# A nanobody against a Neisseriaceae DUF4878 protein

The nanobody covered a mixed surface on a DUF4878 domain-containing protein from Neisseriaceae: a helix bearing hydrophobic side chains, an acidic patch, a pair of arginines on a strand, and the C-terminus. All structures and binding effects described here came from computational prediction, not from experiment.

Target sequence: MHKMFKWLAVAVVSGVLAACGGGGGSSPESAAKTFVEKSYQGDADAVVAMIHIPEEDKKPGVEEVISGKIKAGVAEQKDYAEKQNGVAEITTEPAQVSPNDSKRATVNVQIKFKNDKTRQDRVRLIEVDGNWKINL

Starting nanobody: QLQLQESGPGLVKPSETLSLTCTVSGGSIESSLYYWGWIRQPPGKGLEWIGHIDYIGSANYNPSLENRVTISVDTSKNQFSLKLSSVTAADTAVYYCARMLLLGPTETMVVYRGQGTLVTVSS

Co-folded model of the target and the binder:
Amino acid sequence: MHKMFKWLAVAVVSGVLAACGGGGGSSPESAAKTFVEKSYQGDADAVVAMIHIPEEDKKPGVEEVISGKIKAGVAEQKDYAEKQNGVAEITTEPAQVSPNDSKRATVNVQIKFKNDKTRQDRVRLIEVDGNWKINL
Amino acid sequence: QLQLQESGPGLVKPSETLSLTCTVSGGSIESSLYYWGWIRQPPGKGLEWIGHIDYIGSANYNPSLENRVTISVDTSKNQFSLKLSSVTAADTAVYYCARMLLLGPTETMVVYRGQGTLVTVSS
């Protein structure tokens, strides 16, 4: 069964996406897009900065283990993207905010690679102090 | 705020199956980083790792228990469970569910632990 891709194009957010190049974002969609983009680029330090670490895990030893696992995952994502000749396009579907907690959301991110392969990444996010962070 | 709560019978007869459930609240069991596991502490002894599972269902067990242990996950209920078959008095312990990070195939770091529940194996 073949189906045409339906990409949610959000033309209005081009300027906002550029402004959200750093850590957490002002919207779950922009944070999720940046997370996926940086992951496939292999920018491990940028990705680590976007991950929510719960207060109970902010301890020596625990943070180092978490950071190492994230960096390993980023390296795998970069390798996958290189095997697909690089990323061509990243788009997001509208965030699905948890009915039980407005500070939790999920965003489906659609990736098209330069060899025309596609992937969907489901990104979970949590709002902390007005910033959306990745909730792995 | 994350909570892990053990539930199940506190008294189990010898040769029967010990069955416990851990309910995760204040967080999702679906995680790319954490594993969900069980540890126990027999009276007067140290902590013993039983096993752990990821949210996809891939489990690893303590080799000394693996013939009797099953750990399962139910993401729709945000729960994971322990079944330990053919219990004896030696299985009397406080049982804890835990959120873990893996340091190696059988080496874990417990990063969050439930309150624990005493299970007594007795006639």

Numbering runs sequentially along each chain, without an antibody scheme. Each candidate introduced replacements into the reference, the best nanobody so far, and was compared with it.

## The hydrophobic helix and the charged patches

With p.Leu33Trp and p.Leu103Ile, predicted affinity was far lower. Binder Leu33, in CDR1, had nestled against target Ile66, Lys69 and Leu136, while Leu103, in CDR3, had rested on target Val65. The candidate could not be placed reliably. Tryptophan may have been too bulky, though its effect was not isolated.

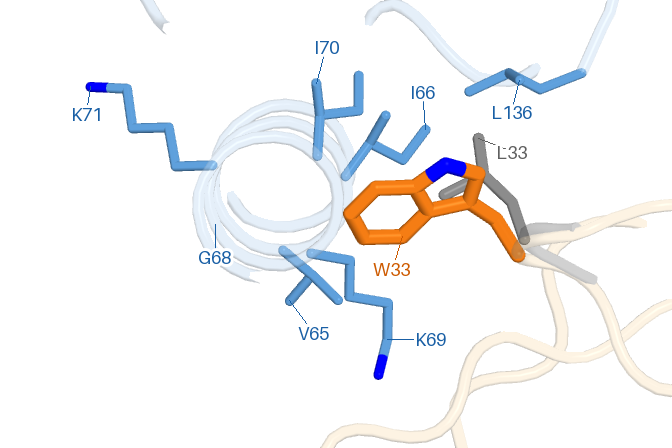
The p.Leu33Trp replacement, overlaid on the reference pose near target Ile66, Lys69 and Leu136, with the old side chain gray, the new one orange and target residues blue. These views use one predicted model apiece and draw its polar contacts as dashes; the text goes by what most predictions agree on, which may be fewer bonds.

The CDR1 pair p.Glu30Ile and p.Tyr34Val was expected to hurt badly. Binder Glu30 had formed a salt bridge with target Arg122, and Tyr34 a hydrogen bond with target Asp57. Hydrocarbon side chains can supply neither, which may explain why no dependable pose emerged.

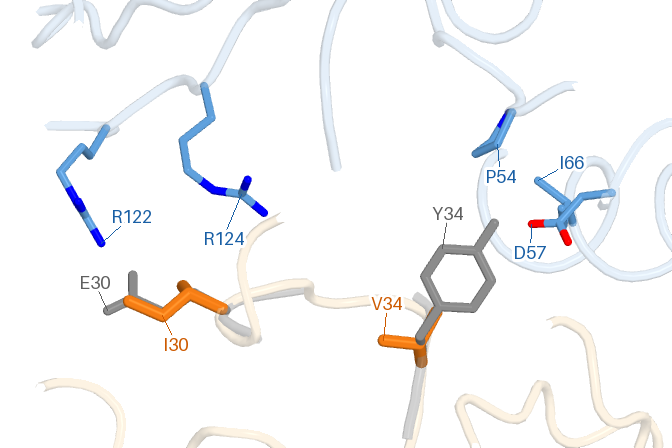
The p.Tyr34Val and p.Glu30Ile replacements, overlaid on the reference pose near target Asp57, Arg122 and Arg124.

In CDR3, p.Met109Tyr and p.Val111Ser were predicted to boost binding greatly, and this candidate became the reference. Both old side chains had simply leaned on target Val62. Tyr109 kept that contact and added hydrogen bonds to target Lys59 and the backbone of target Glu56, while Ser111 bonded to target Asp57. Hydroxyl groups apparently suited this charged edge of the helix, although binder Leu33 lost some packing.

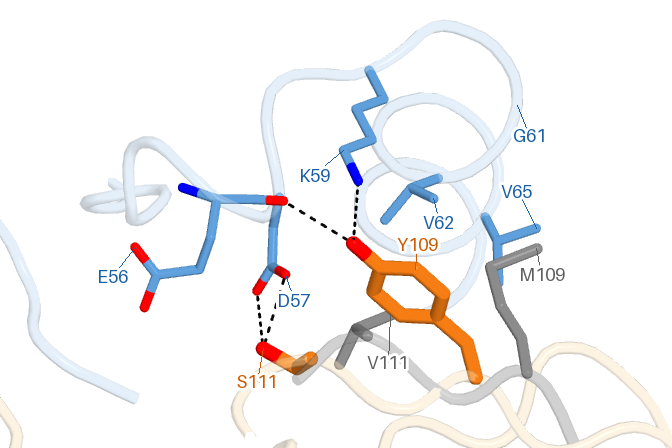
The p.Met109Tyr and p.Val111Ser replacements with target Glu56, Asp57, Lys59 and Val62.

A candidate combining p.Glu30Arg, p.Ser32Asn, p.Leu102Phe and p.Ser111Asn was far inferior by the score. In the reference, Glu30 had paired with target Arg122 and Arg124, and the other three residues had met target Leu136, Lys69 and Asp57, respectively. The new pose was uncertain. Repulsion between Arg30 and the target arginines was one plausible cause.

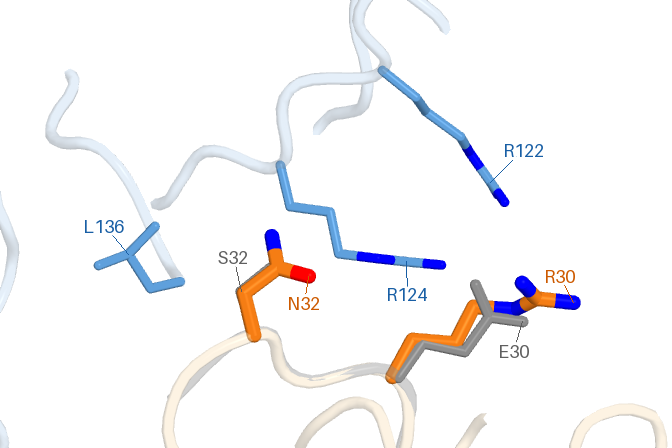
The p.Glu30Arg and p.Ser32Asn replacements, overlaid on the reference pose near target Arg122, Arg124 and Leu136.

## CDR3 and the acidic patch

Predicted affinity was lower with p.Thr108Tyr and p.Tyr109Leu. Binder position 108 made no lasting contact in either form. Leu109 only grazed target Val62 and lacked tyrosine's hydrogen bonds to target Glu56 and Lys59, the likelier source of the decline.

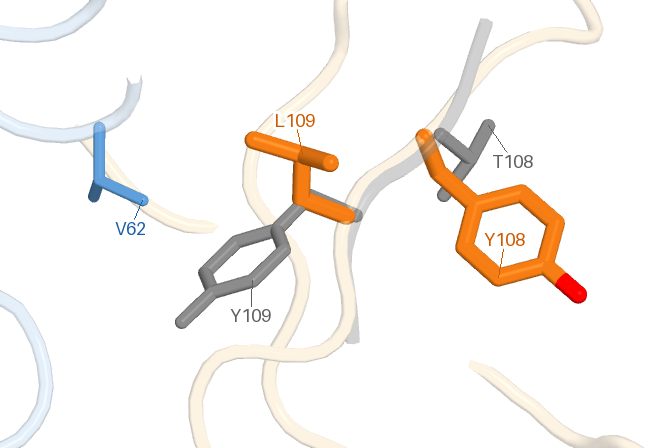
The p.Tyr109Leu and p.Thr108Tyr replacements near target Val62, with the old binder overlaid on the new pose.

Together, p.Gly27Ser and p.Arg99Gln were predicted to diminish binding sharply. Gly27, in CDR1, had merely brushed target Arg104, but Arg99, in CDR3, had formed salt bridges with target Glu56 and Asp57. No trustworthy pose was found, perhaps because neutral glutamine could not balance those acids.

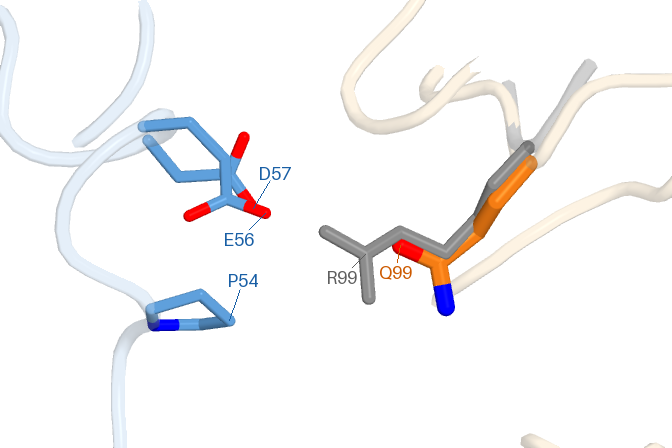
The p.Arg99Gln replacement with target Pro54, Glu56 and Asp57.

The candidate carrying p.Leu33Ser and p.Tyr109Asn was far inferior by the score. Leu33 had lain against target Ile66, and Tyr109 had reached target Glu56, Lys59 and Val62. Smaller polar residues probably sacrificed both packing and reach, but the complex was too uncertain to show it.

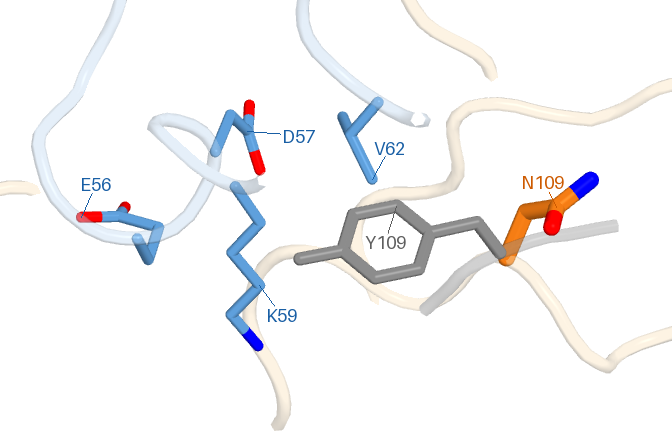
The p.Tyr109Asn replacement, overlaid on the reference pose near target Glu56, Lys59 and Val62.

## Around the target's C-terminus

Combining p.Ser31Arg, p.Ser32Thr, p.Leu102Asn and p.Tyr109Val was expected to hurt considerably. Arg31 kept serine's hydrogen bond to target Leu136 and added one to Asn135. Thr32 made a backbone bond with target Leu136, and Asn102 preserved the backbone bond to target Lys69. Val109, however, lost all of tyrosine's steady contacts, which may have outweighed the additions in CDR1.

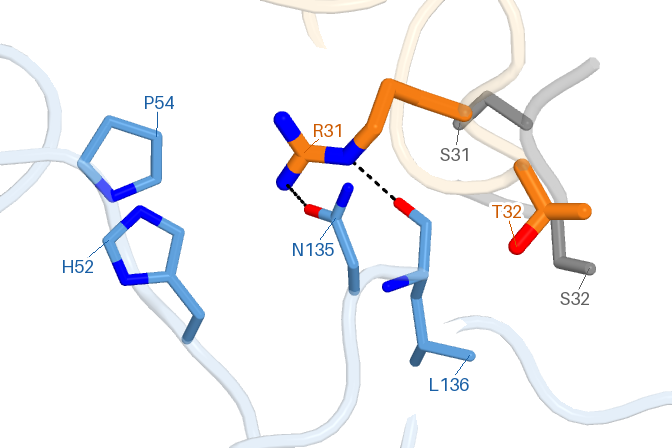
The p.Ser31Arg and p.Ser32Thr replacements with target Asn135 and Leu136.

With p.Ser32Phe and p.Ile56Glu, predicted affinity was higher, and both were carried into the new reference. Like serine, Phe32 sat against target Leu136, but its ring presumably made a better hydrophobic partner. Binder Leu33 regained its packing with target Lys69 and Leu136, while Leu102 lost its backbone bond. Binder position 56, in CDR2, had no stable contact before or after.

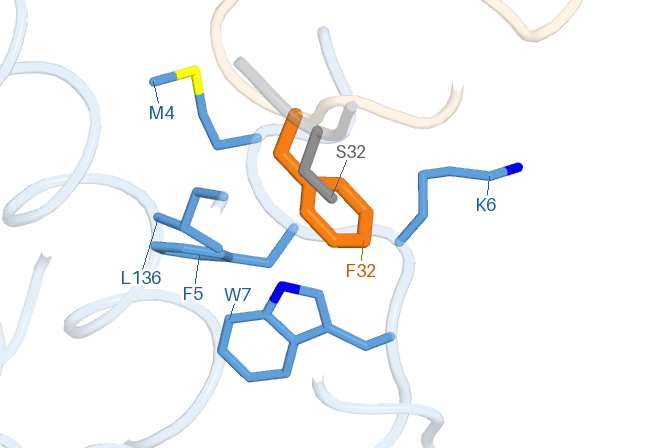
The p.Ser32Phe replacement with target Met4, Trp7 and Leu136.

The pair p.Ser31Tyr and p.Leu33Glu was predicted to diminish binding severely. The nanobody adopted a different pose, in which Tyr31 lacked serine's bond to the backbone of target Leu136. Glu33 met target His52 and Pro54 instead of Ile66, Lys69 and Leu136, suggesting that a carboxylate fitted poorly in leucine's largely nonpolar site.

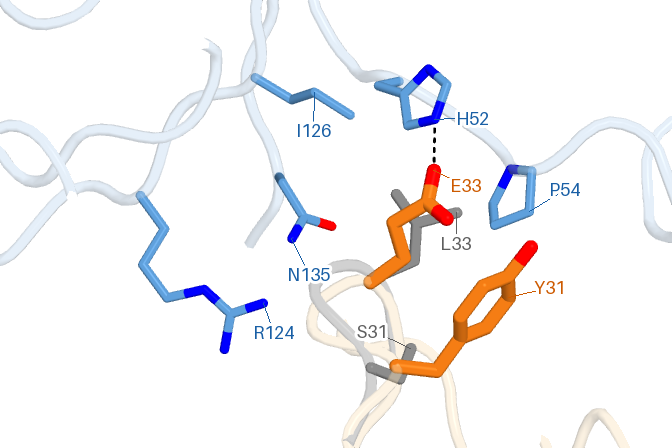
The p.Leu33Glu and p.Ser31Tyr replacements near target His52 and Pro54, with the old binder overlaid on the new pose.

## Beside target Asp57

Predicted affinity was much lower after p.Ser111Lys and p.Tyr112Lys in CDR3. Ser111 had hydrogen-bonded to target Asp57, and Tyr112 had skimmed target Glu56. Although lysines complement acids in charge, the candidate had no convincing placement. Position 111 may have had room only for a small side chain.

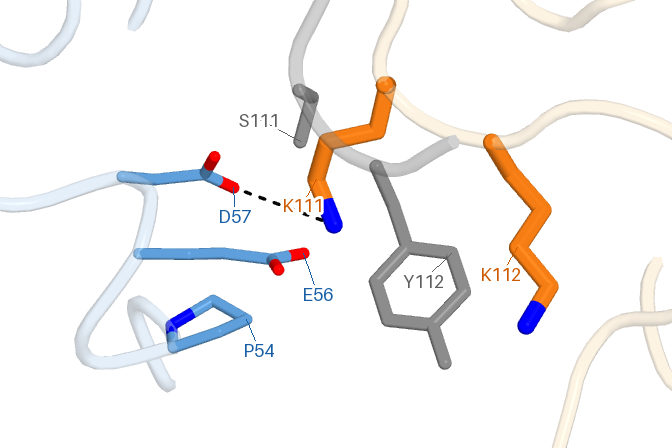
The p.Ser111Lys and p.Tyr112Lys replacements with target Pro54, Glu56 and Asp57.

The candidate with p.Ser28Gly in CDR1 and p.Leu101Ile in CDR3 was inferior by the score. Glycine gave up serine's hydrogen bond and packing with target Arg124. Ile101 stayed on target Ile66 and also touched Asp57, while binder Tyr109 lost its bond to target Lys59. New contacts with target Lys3 apparently did not compensate.

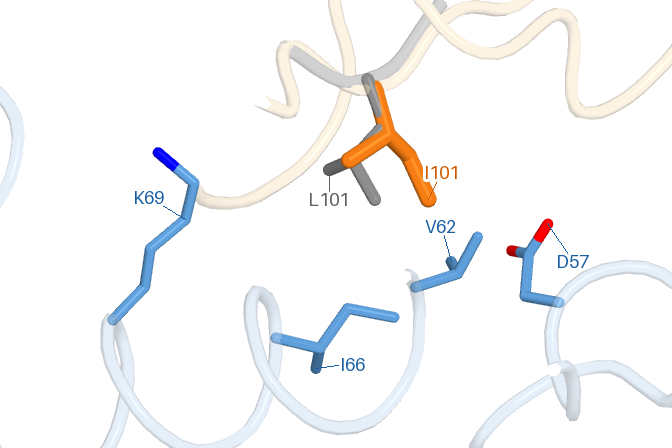
The p.Leu101Ile replacement with target Asp57, Val62, Ile66 and Lys69.

## CDR1, CDR2 and the target's N-terminal helix

Introducing p.Glu30Trp and p.Glu56Asp was expected to hurt. Trp30 traded the salt bridges to target Arg122 and Arg124 for packing against Trp7, Val10 and Arg124. Binder Asp56 gained a salt bridge to target Lys6, but the lost charge pairs seemed to matter more.

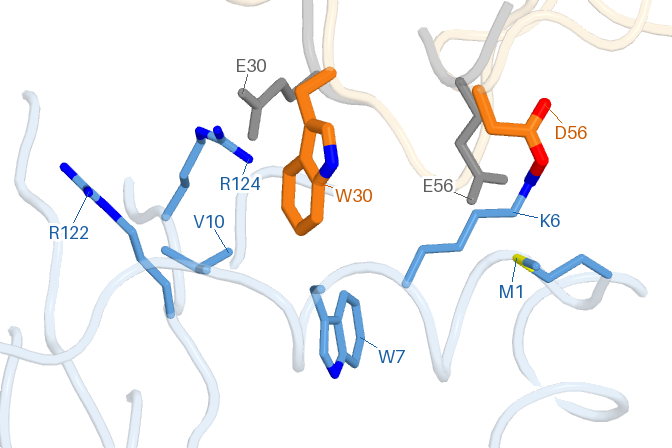
The p.Glu30Trp and p.Glu56Asp replacements with target Lys6, Trp7, Arg122 and Arg124.

For p.Phe32Ser with p.Glu56Arg, predicted affinity was lower. Serine made only glancing contacts where phenylalanine had pressed against target Leu136, and binder Arg56, like the glutamate before it, found no steady partner. This pointed to the ring's value, though an effect of the charge reversal could not be excluded.

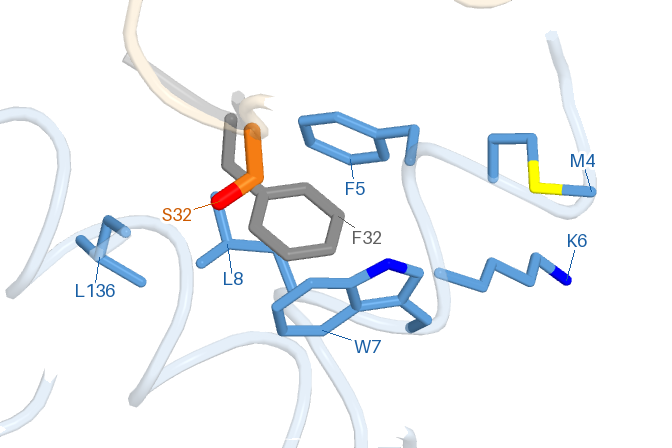
The p.Phe32Ser replacement with target Trp7, Leu8 and Leu136.

The replacements p.Ser28Thr and p.Phe32Asn were predicted to diminish binding. Despite retaining a hydroxyl, Thr28 lost the hydrogen bond to target Arg124. Asn32 scarcely reached target Leu136, and binder Leu33 lost its packing there too, again suggesting a preference for a hydrophobic ring at position 32.

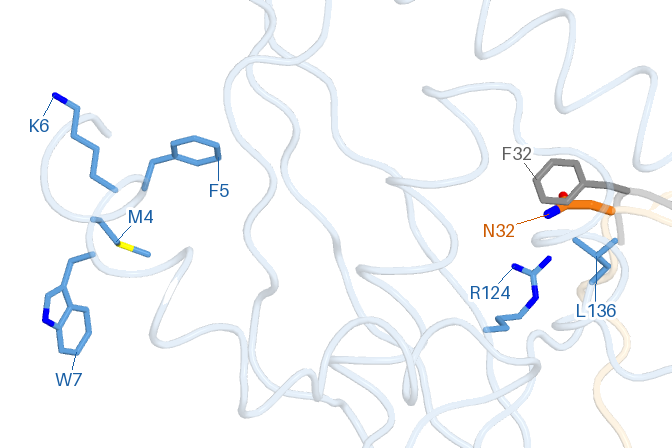
The p.Phe32Asn replacement with target Arg124 and Leu136.

A candidate with p.Gly27Trp, p.Tyr35Glu, p.Asp54Trp and p.Gly104Ser was superior by the score and became the reference. None of the four old residues had engaged the target firmly. In CDR1, Trp27 now lay against target His52, Pro54 and Asn135, and Glu35 formed a salt bridge with target Lys3. Trp54, in CDR2, rested on target Lys3 and Lys6, whose long side chains can lie along an aromatic face. Ser104, in CDR3, made no lasting contact. The wider footprint probably helped, but no single replacement could be credited.

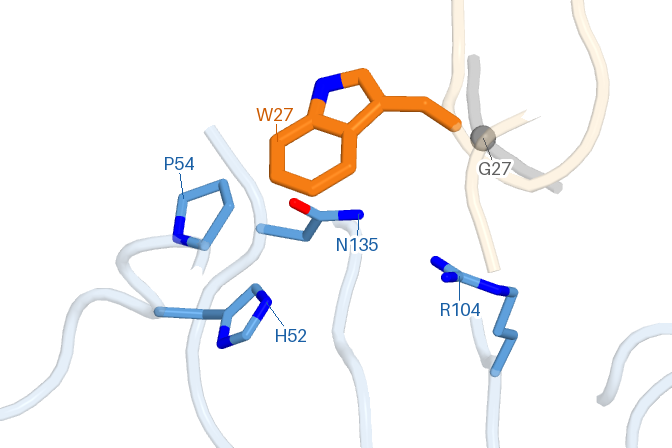
The p.Gly27Trp replacement with target His52, Pro54, Arg104 and Asn135.

## The whole interface

That candidate was the best overall, with a confidently modelled interface and far higher predicted affinity than the starting nanobody. It carried p.Gly27Trp, p.Ser32Phe, p.Tyr35Glu, p.Asp54Trp, p.Ile56Glu, p.Gly104Ser, p.Met109Tyr and p.Val111Ser.

Final nanobody: QLQLQESGPGLVKPSETLSLTCTVSGWSIESFLYEWGWIRQPPGKGLEWIGHIWYEGSANYNPSLENRVTISVDTSKNQFSLKLSSVTAADTAVYYCARMLLLSPTETYVSYRGQGTLVTVSS

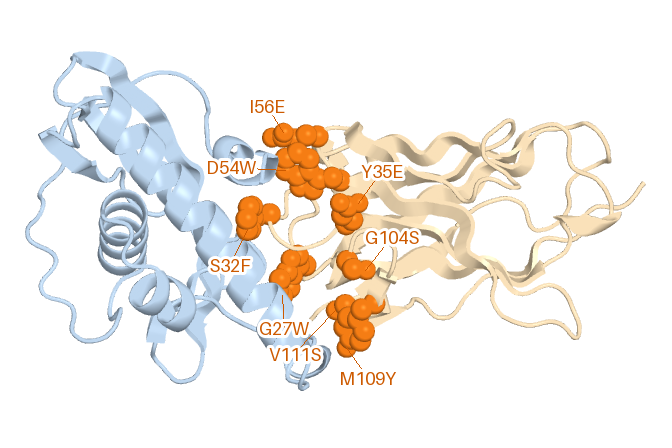
The final complex, with the target pale blue, the binder pale orange and side chains that differ from the start as orange spheres.

Against the target's hydrophobic helix and terminal Leu136, the predictions favored nonpolar packing from binder Phe32 and leucines 33, 101 and 103. At the acidic patch of target Glu56 and Asp57, they favored a positive Arg99 and hydroxyl groups from Tyr34, Tyr109 and a compact Ser111. The target arginines were best served by an acidic Glu30 and a hydrogen-bonding Ser28. At the rim, binder Trp27, Glu35 and Trp54 were favored as a group.

Because replacements always came in combinations, lessons about single positions remained inferences. Within that limit, the predictions argued against removing the charge at binder position 30 or 99, losing the ring at 32 or 109, making 33 bulky or polar, and enlarging 111.